# Fitting a nanobody to a Bacillus exosporium leader peptide

How does a binder grip a surface where greasy and polar side chains sit side by side? On this Bacillus exosporium leader peptide, strands present valines and isoleucines among asparagines, serines and threonines, with an aspartate in a neighboring loop. Covering the hydrocarbon releases water, but burying polar groups without partners carries a cost.

Target: MSKKDELNSPGILQSAAEDPILIGPKLPTIPPFTLPTGQTGSTGVTKPTGIVSVIFRQISTPAPASINLTLPAINVEVNQIVKLEGVFRSDYVSNPSLTEFSVSSVLNLVRDVTIIAIQVEAQTNIQKPANTQAHLTHNVSVIWVDIPPPGTYVYCLNMSASGVNISTSTIMDRNLTATVISI

Starting nanobody: QVQLQESGGGLVQAGDSLRLSCAASGRTLDILFMGWFRQAPGKEREFVAGIHVEVGKPHYADFVKGRFTISRDNVKNTVYLQMNSLKPEDTAVYYCAAVKFEVTGGRVKRVYYWGQGTQVTVSS

Numbering runs sequentially along each chain, not by an antibody scheme. All structures and binding effects here are computed, not measured. Each trial makes substitutions in the reference, the best nanobody so far.

## Trial 1: R27V and D30L

R27V with D30L is predicted to be strongly deleterious. In CDR1, Arg27 has no steady contact, while Asp30 hydrogen-bonds to target Ser66 and, through the backbone, Asn68. Leucine cannot make the side-chain bond, but the variant has no reliable placement, leaving the cause uncertain.

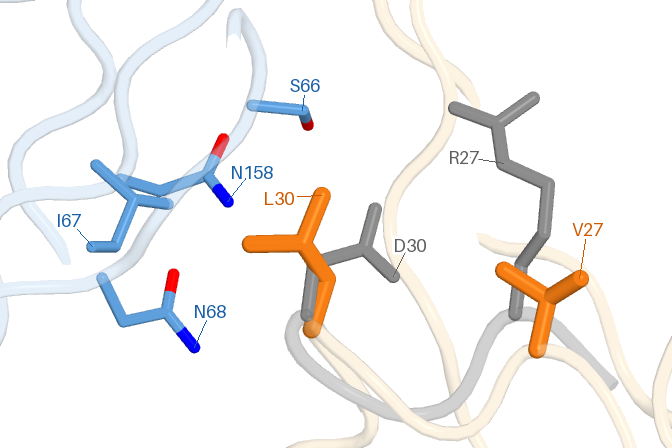
D30L and R27V by target Ser66, Ile67 and Asn68, with old side chains gray, new ones orange and target residues blue. Dashes in these pictures mark polar contacts in a single prediction; the text follows the consensus of the predictions, so the two can differ.

## Trial 2: L29I and L32E

With L29I and L32E, the model finds binding much less likely. The original leucines touch target Pro64 and Cys156, respectively. Burying a charge against cysteine could be costly, though neither substitution is tested alone.

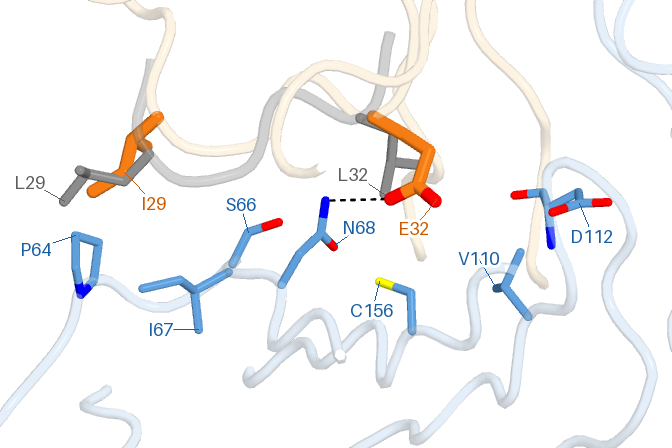
L32E and L29I with target Pro64 and Cys156.

## Trial 3: L29F, V55T, R107I and Y112I

Together, L29F, V55T, R107I and Y112I are expected to hurt. Phe29 adds target Ser66 to the Pro64 contact, Thr55 stays against Val154, Ile107 finds no partner, and Ile112 grazes target Phe33. The nanobody shifts and its Ile31 loses a backbone hydrogen bond to target Asn68, which may contribute.

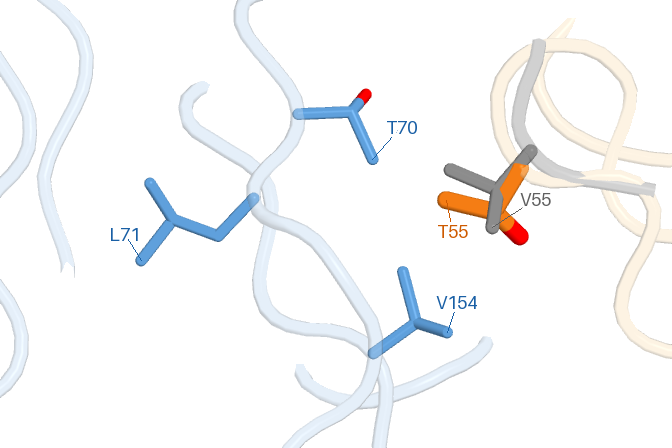
V55T near target Thr70 and Val154, with the old binder overlaid on the new pose.

## Trial 4: R110D

R110D alone is expected to give a weaker binder. Arg110, in CDR3, hydrogen-bonds to target Asn8 and the backbone of Val113. Aspartate is shorter and cannot donate such bonds, a plausible reason why no dependable complex emerges.

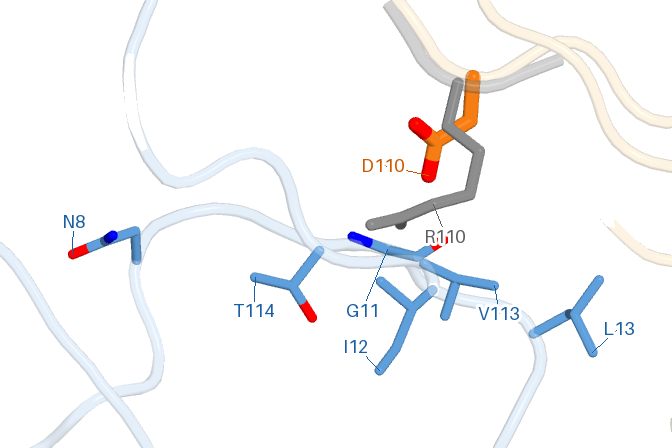
R110D with target Asn8 and Val113.

## Trial 5: D30M and Y112V

D30M plus Y112V is predicted to be neutral. Met30 lies along target Ser66, Ile67 and Asn68 without aspartate's hydrogen bonds, and Val112 brushes target Phe33. The shifted nanobody also loses the salt bridge from its Lys57 to target Asp112. Neither that bridge nor Asp30 appears indispensable.

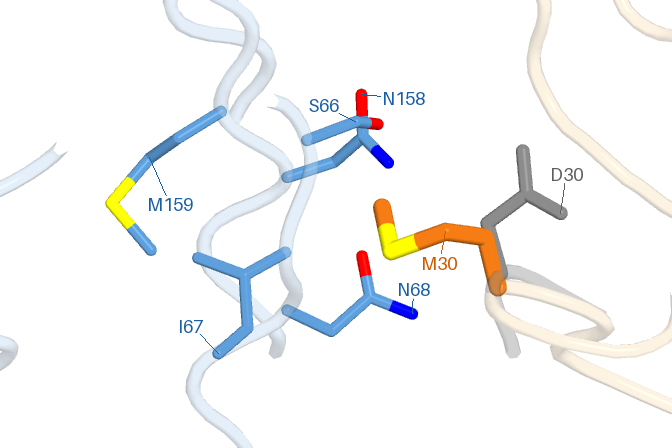
D30M beside target Ser66, Ile67 and Asn68, with the old binder overlaid on the new pose.

## Trial 6: F101V, R110Q, Y112R and Y113W

F101V, R110Q, Y112R and Y113W make binding far less likely, by the model. The replaced tyrosines have no steady contacts, but Phe101 covers target Val110, Ile115 and Asn158. Shrinking that ring while shortening Arg110 may remove CDR3's main supports.

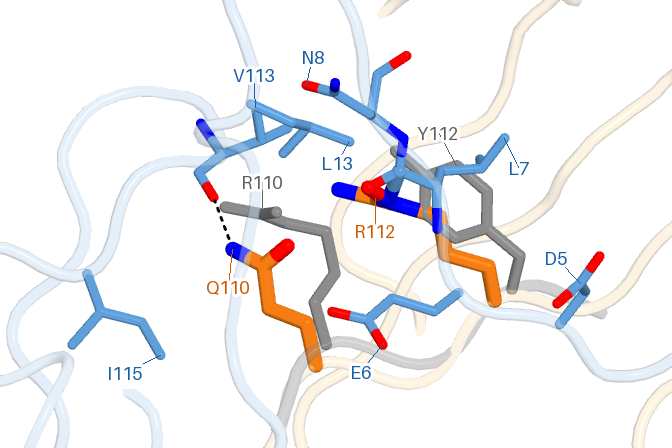
R110Q and Y112R near target Asn8 and Val113.

## Trial 7: D30I and V55L

D30I with V55L is expected to hurt badly. The changes affect Asp30's contacts with target Ser66 and Val55's with target Val154. Since methionine is tolerated at 30 while the leucine and isoleucine variants fare poorly, branching may matter more than polarity, although accompanying substitutions cloud the comparison.

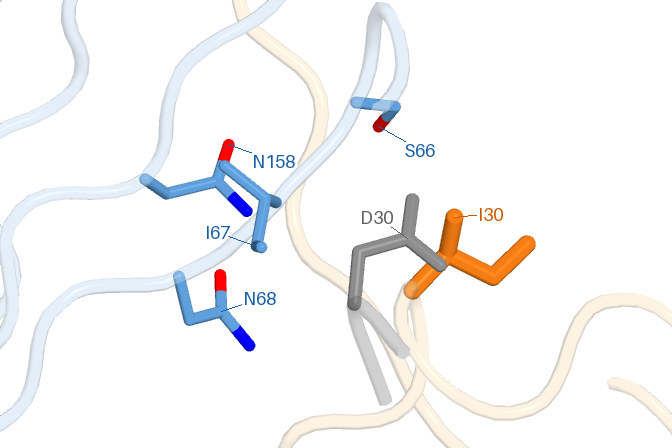
D30I by target Ser66 and Asn68, with the variant overlaid on the earlier pose.

## Trial 8: H59Y and V108H

The predicted effect of H59Y and V108H is neutral. Tyr59 gains a hydrogen bond to target Asp112. His108 keeps valine's contacts with target Asn108 and Ile118, hydrogen-bonds to the former and reaches Val106. These additions may merely repay the cost of shedding water.

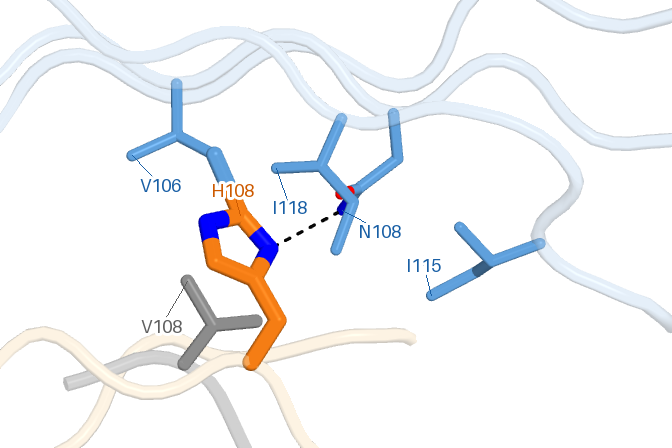
V108H among target Val106, Asn108 and Ile118.

## Trial 9: L29D, F33Q, V103T and Y113G

L29D, F33Q, V103T and Y113G leave predicted binding about level. Asp29 only skims target Pro64, Gln33 keeps target Val113 but lets go of Asp112, and Thr103 still meets target Val106. Position 113 remains out of contact. These positions seem to tolerate polar or smaller residues.

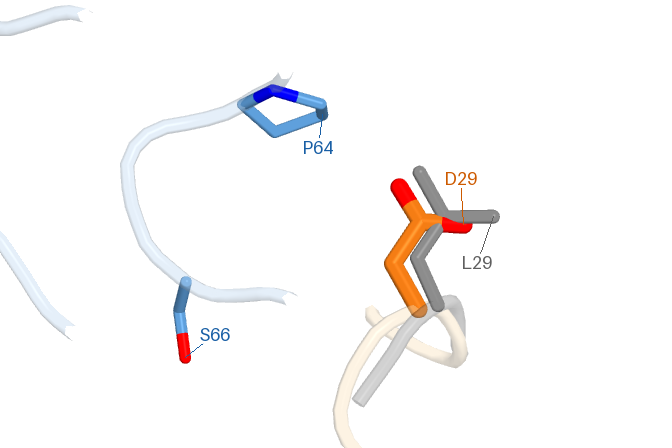
L29D near target Pro64 and Ser66.

## Trial 10: L29M, I31S, F101L and Y112S

Combining L29M, I31S, F101L and Y112S is expected to yield a much weaker binder, which the model cannot place reliably. Leu29 has already proved replaceable, Ile31 bonds through its backbone, and Tyr112 lacks a steady partner. Losing Phe101's ring over target Val110 and Ile115 is therefore the leading suspect.

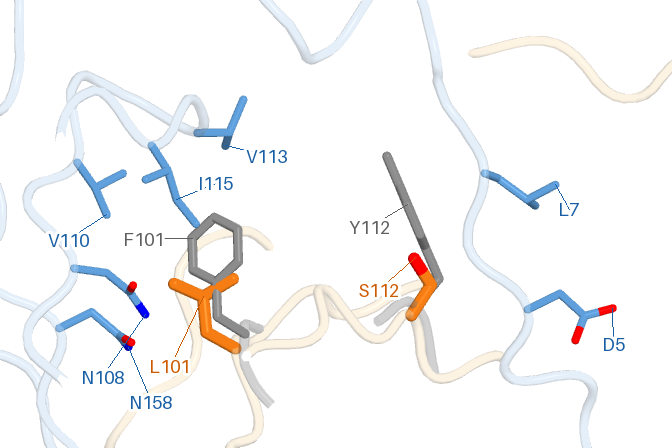
F101L and Y112S near target Val110 and Ile115, with the variant overlaid on the earlier pose.

## Trial 11: H52Y and G106L

H52Y with G106L is predicted to be strongly beneficial, and the pair enters the reference. In CDR2, His52 touches target Thr70 and Val154, whereas the larger Tyr52 spans Asp112, Val113 and Val154. Leu106 lightly meets target Ser104, Val120 and Ala122.

As the nanobody shifts, its Lys57 loses the salt bridge to target Asp112 and its Glu54 gains one to target Arg57. Tyrosine's coverage of the valines plausibly helps, but the two substitutions share the credit.

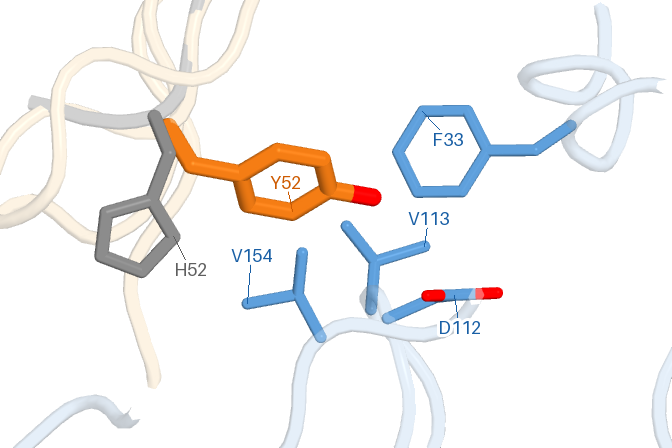
H52Y against target Asp112, Val113 and Val154, with the old binder overlaid on the new pose.

## Trial 12: Y52K

Y52K by itself makes binding much less likely in the model. Lysine might seem a match for target Asp112, but Tyr52 also covers Val113 and Val154, which probably make poor neighbors for a charged tip.

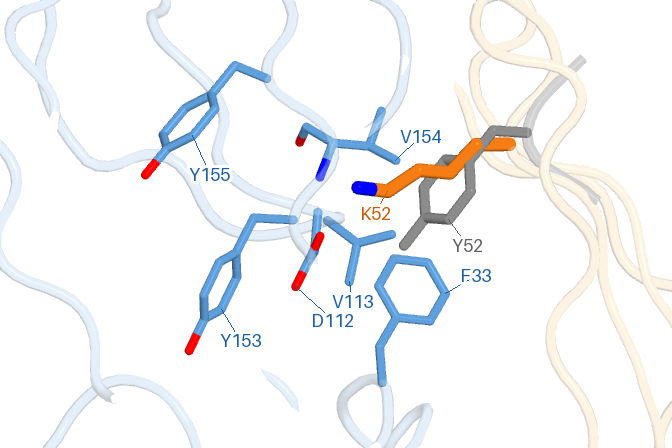
Y52K near target Asp112, Val113 and Val154, with the variant overlaid on the earlier pose.

## Trial 13: R27M, V103I, L106W and R110H

R27M, V103I, L106W and R110H are predicted to be highly deleterious. Position 27 has no steady partner, but the set enlarges Val103, beside target Val106, and Leu106, near target Ala122. It also removes the arginine bonded to target Val113's backbone. Either crowding or that loss could be responsible.

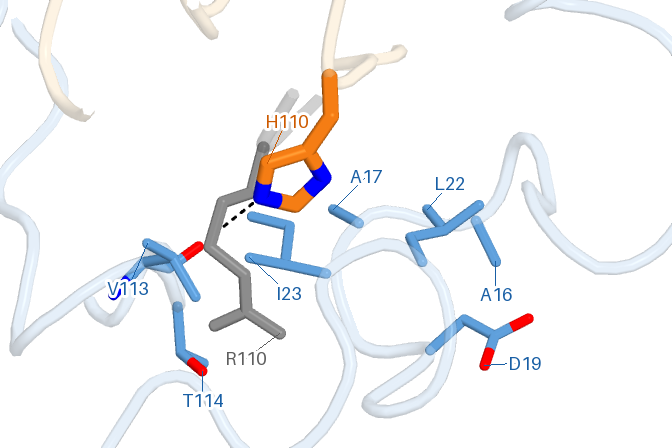
R110H with target Val113 and Thr114.

## Trial 14: Y52L, K57D, F101I and V108L

A far weaker binder is expected from Y52L, K57D, F101I and V108L. The rings at 52 and 101 both disappear, an acid replaces the lysine beside target Ala73 and Val154, and a bulkier residue faces target Ile115. With no credible pose, their effects cannot be separated.

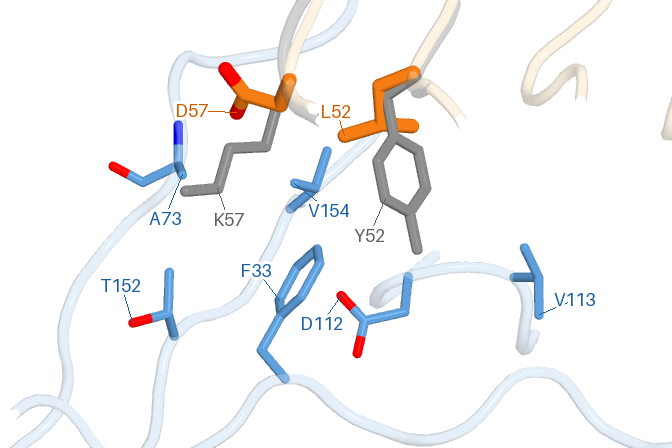
Y52L and K57D near target Ala73, Asp112 and Val154, with the variant overlaid on the earlier pose.

## Trial 15: K57Y

K57Y is expected to help, and it joins the reference. Lys57, now without its salt bridge, rests against target Ala73 and Val154. Tyrosine keeps those contacts and adds Thr152, suggesting that this uncharged patch suits a ring better than a charge.

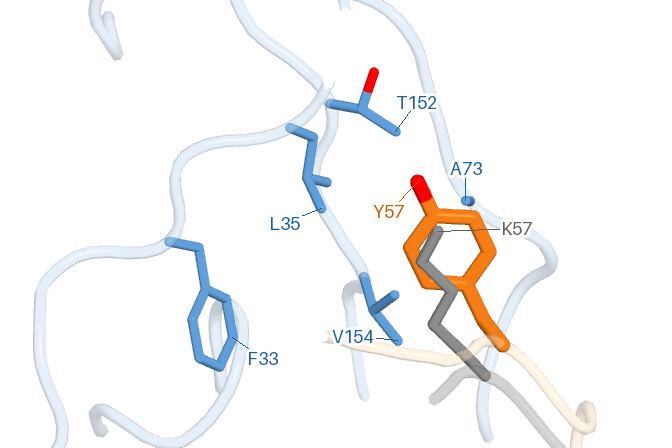
K57Y with target Ala73, Thr152 and Val154.

## Trial 16: F33M, Y52S, F101Y and Y113F

F33M, Y52S, F101Y and Y113F come out neutral in the prediction. Met33 retains target Val113, Ser52 keeps only Val154, and Phe113 loses target Ile23. Tyr101 still covers target Val110 and Ile115 while adding hydrogen bonds to the backbone of Val113 and Ile115. Those may offset the smaller residue at 52, where a ring is evidently not obligatory.

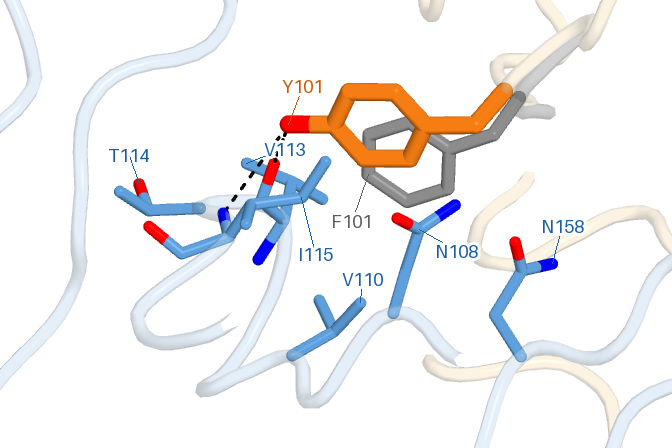
F101Y among target Val110, Val113 and Ile115.

## Trial 17: V55I, R107I, V108P and Y112V

V55I, R107I, V108P and Y112V are predicted to be beneficial and are carried forward. Ile55 extends from target Thr70 to Leu71 and Pro72, and Pro108 adds target Val106 and Ile118 to Asn108 and Ile115. Val112 and framework Phe37 meet target Leu27, while Ile107 gives up arginine's contact with target Lys4. Broader nonpolar coverage may explain the gain, though no substitution is isolated.

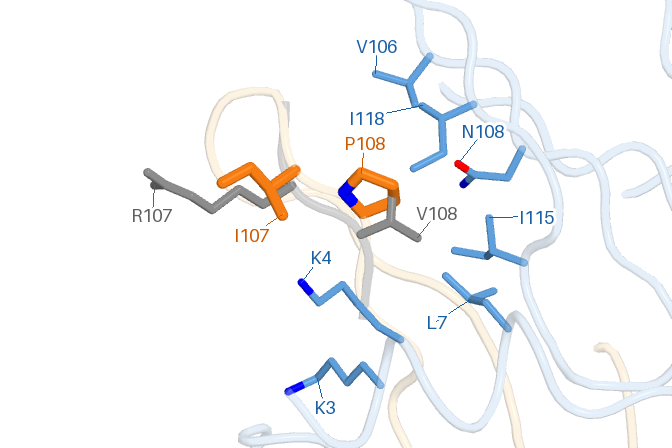
V108P and R107I with target Lys4, Val106, Asn108, Ile115 and Ile118.

## The resulting nanobody

The best design carries H52Y, V55I, K57Y, G106L, R107I, V108P and Y112V. It is predicted to bind much better than the start, with a confidently modelled interface.

Final sequence: QVQLQESGGGLVQAGDSLRLSCAASGRTLDILFMGWFRQAPGKEREFVAGIYVEIGYPHYADFVKGRFTISRDNVKNTVYLQMNSLKPEDTAVYYCAAVKFEVTGLIPKRVVYWGQGTQVTVSS

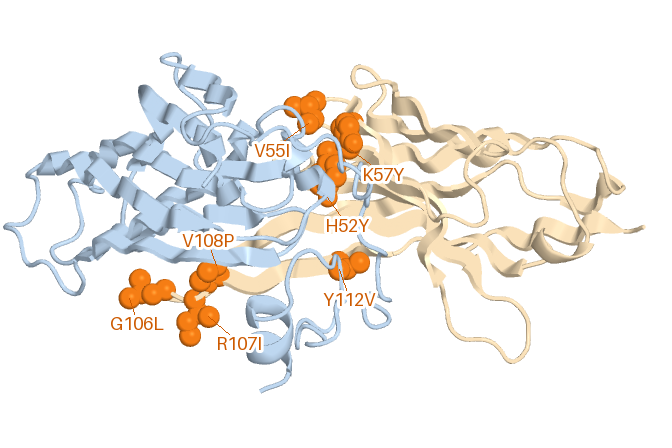
The final complex, with the target pale blue, the nanobody pale orange and substituted side chains as orange spheres.

## What this target wants

The predictions favor broad, uncharged coverage of target Val154 and its surroundings, best supplied here by tyrosines at nanobody positions 52 and 57, with Ile55 alongside. In CDR3, they favor an aromatic ring at 101 over target Val110 and Ile115, and Arg110 bonding to target Val113's backbone. Leu106, Pro108 and Val112 add nonpolar contacts, though each arrived with other substitutions.

Nanobody Asp30 and Glu54 supply polar links to target Ser66 and Arg57, while framework Phe37, Phe47 and Trp114 meet the target loop from Gly24 to Pro31.

The predictions argue most directly against lysine at 52 and aspartate at 110. Less certainly, they disfavor branched aliphatic residues at 30 and 101, glutamate at 32, and glutamine or histidine at 110.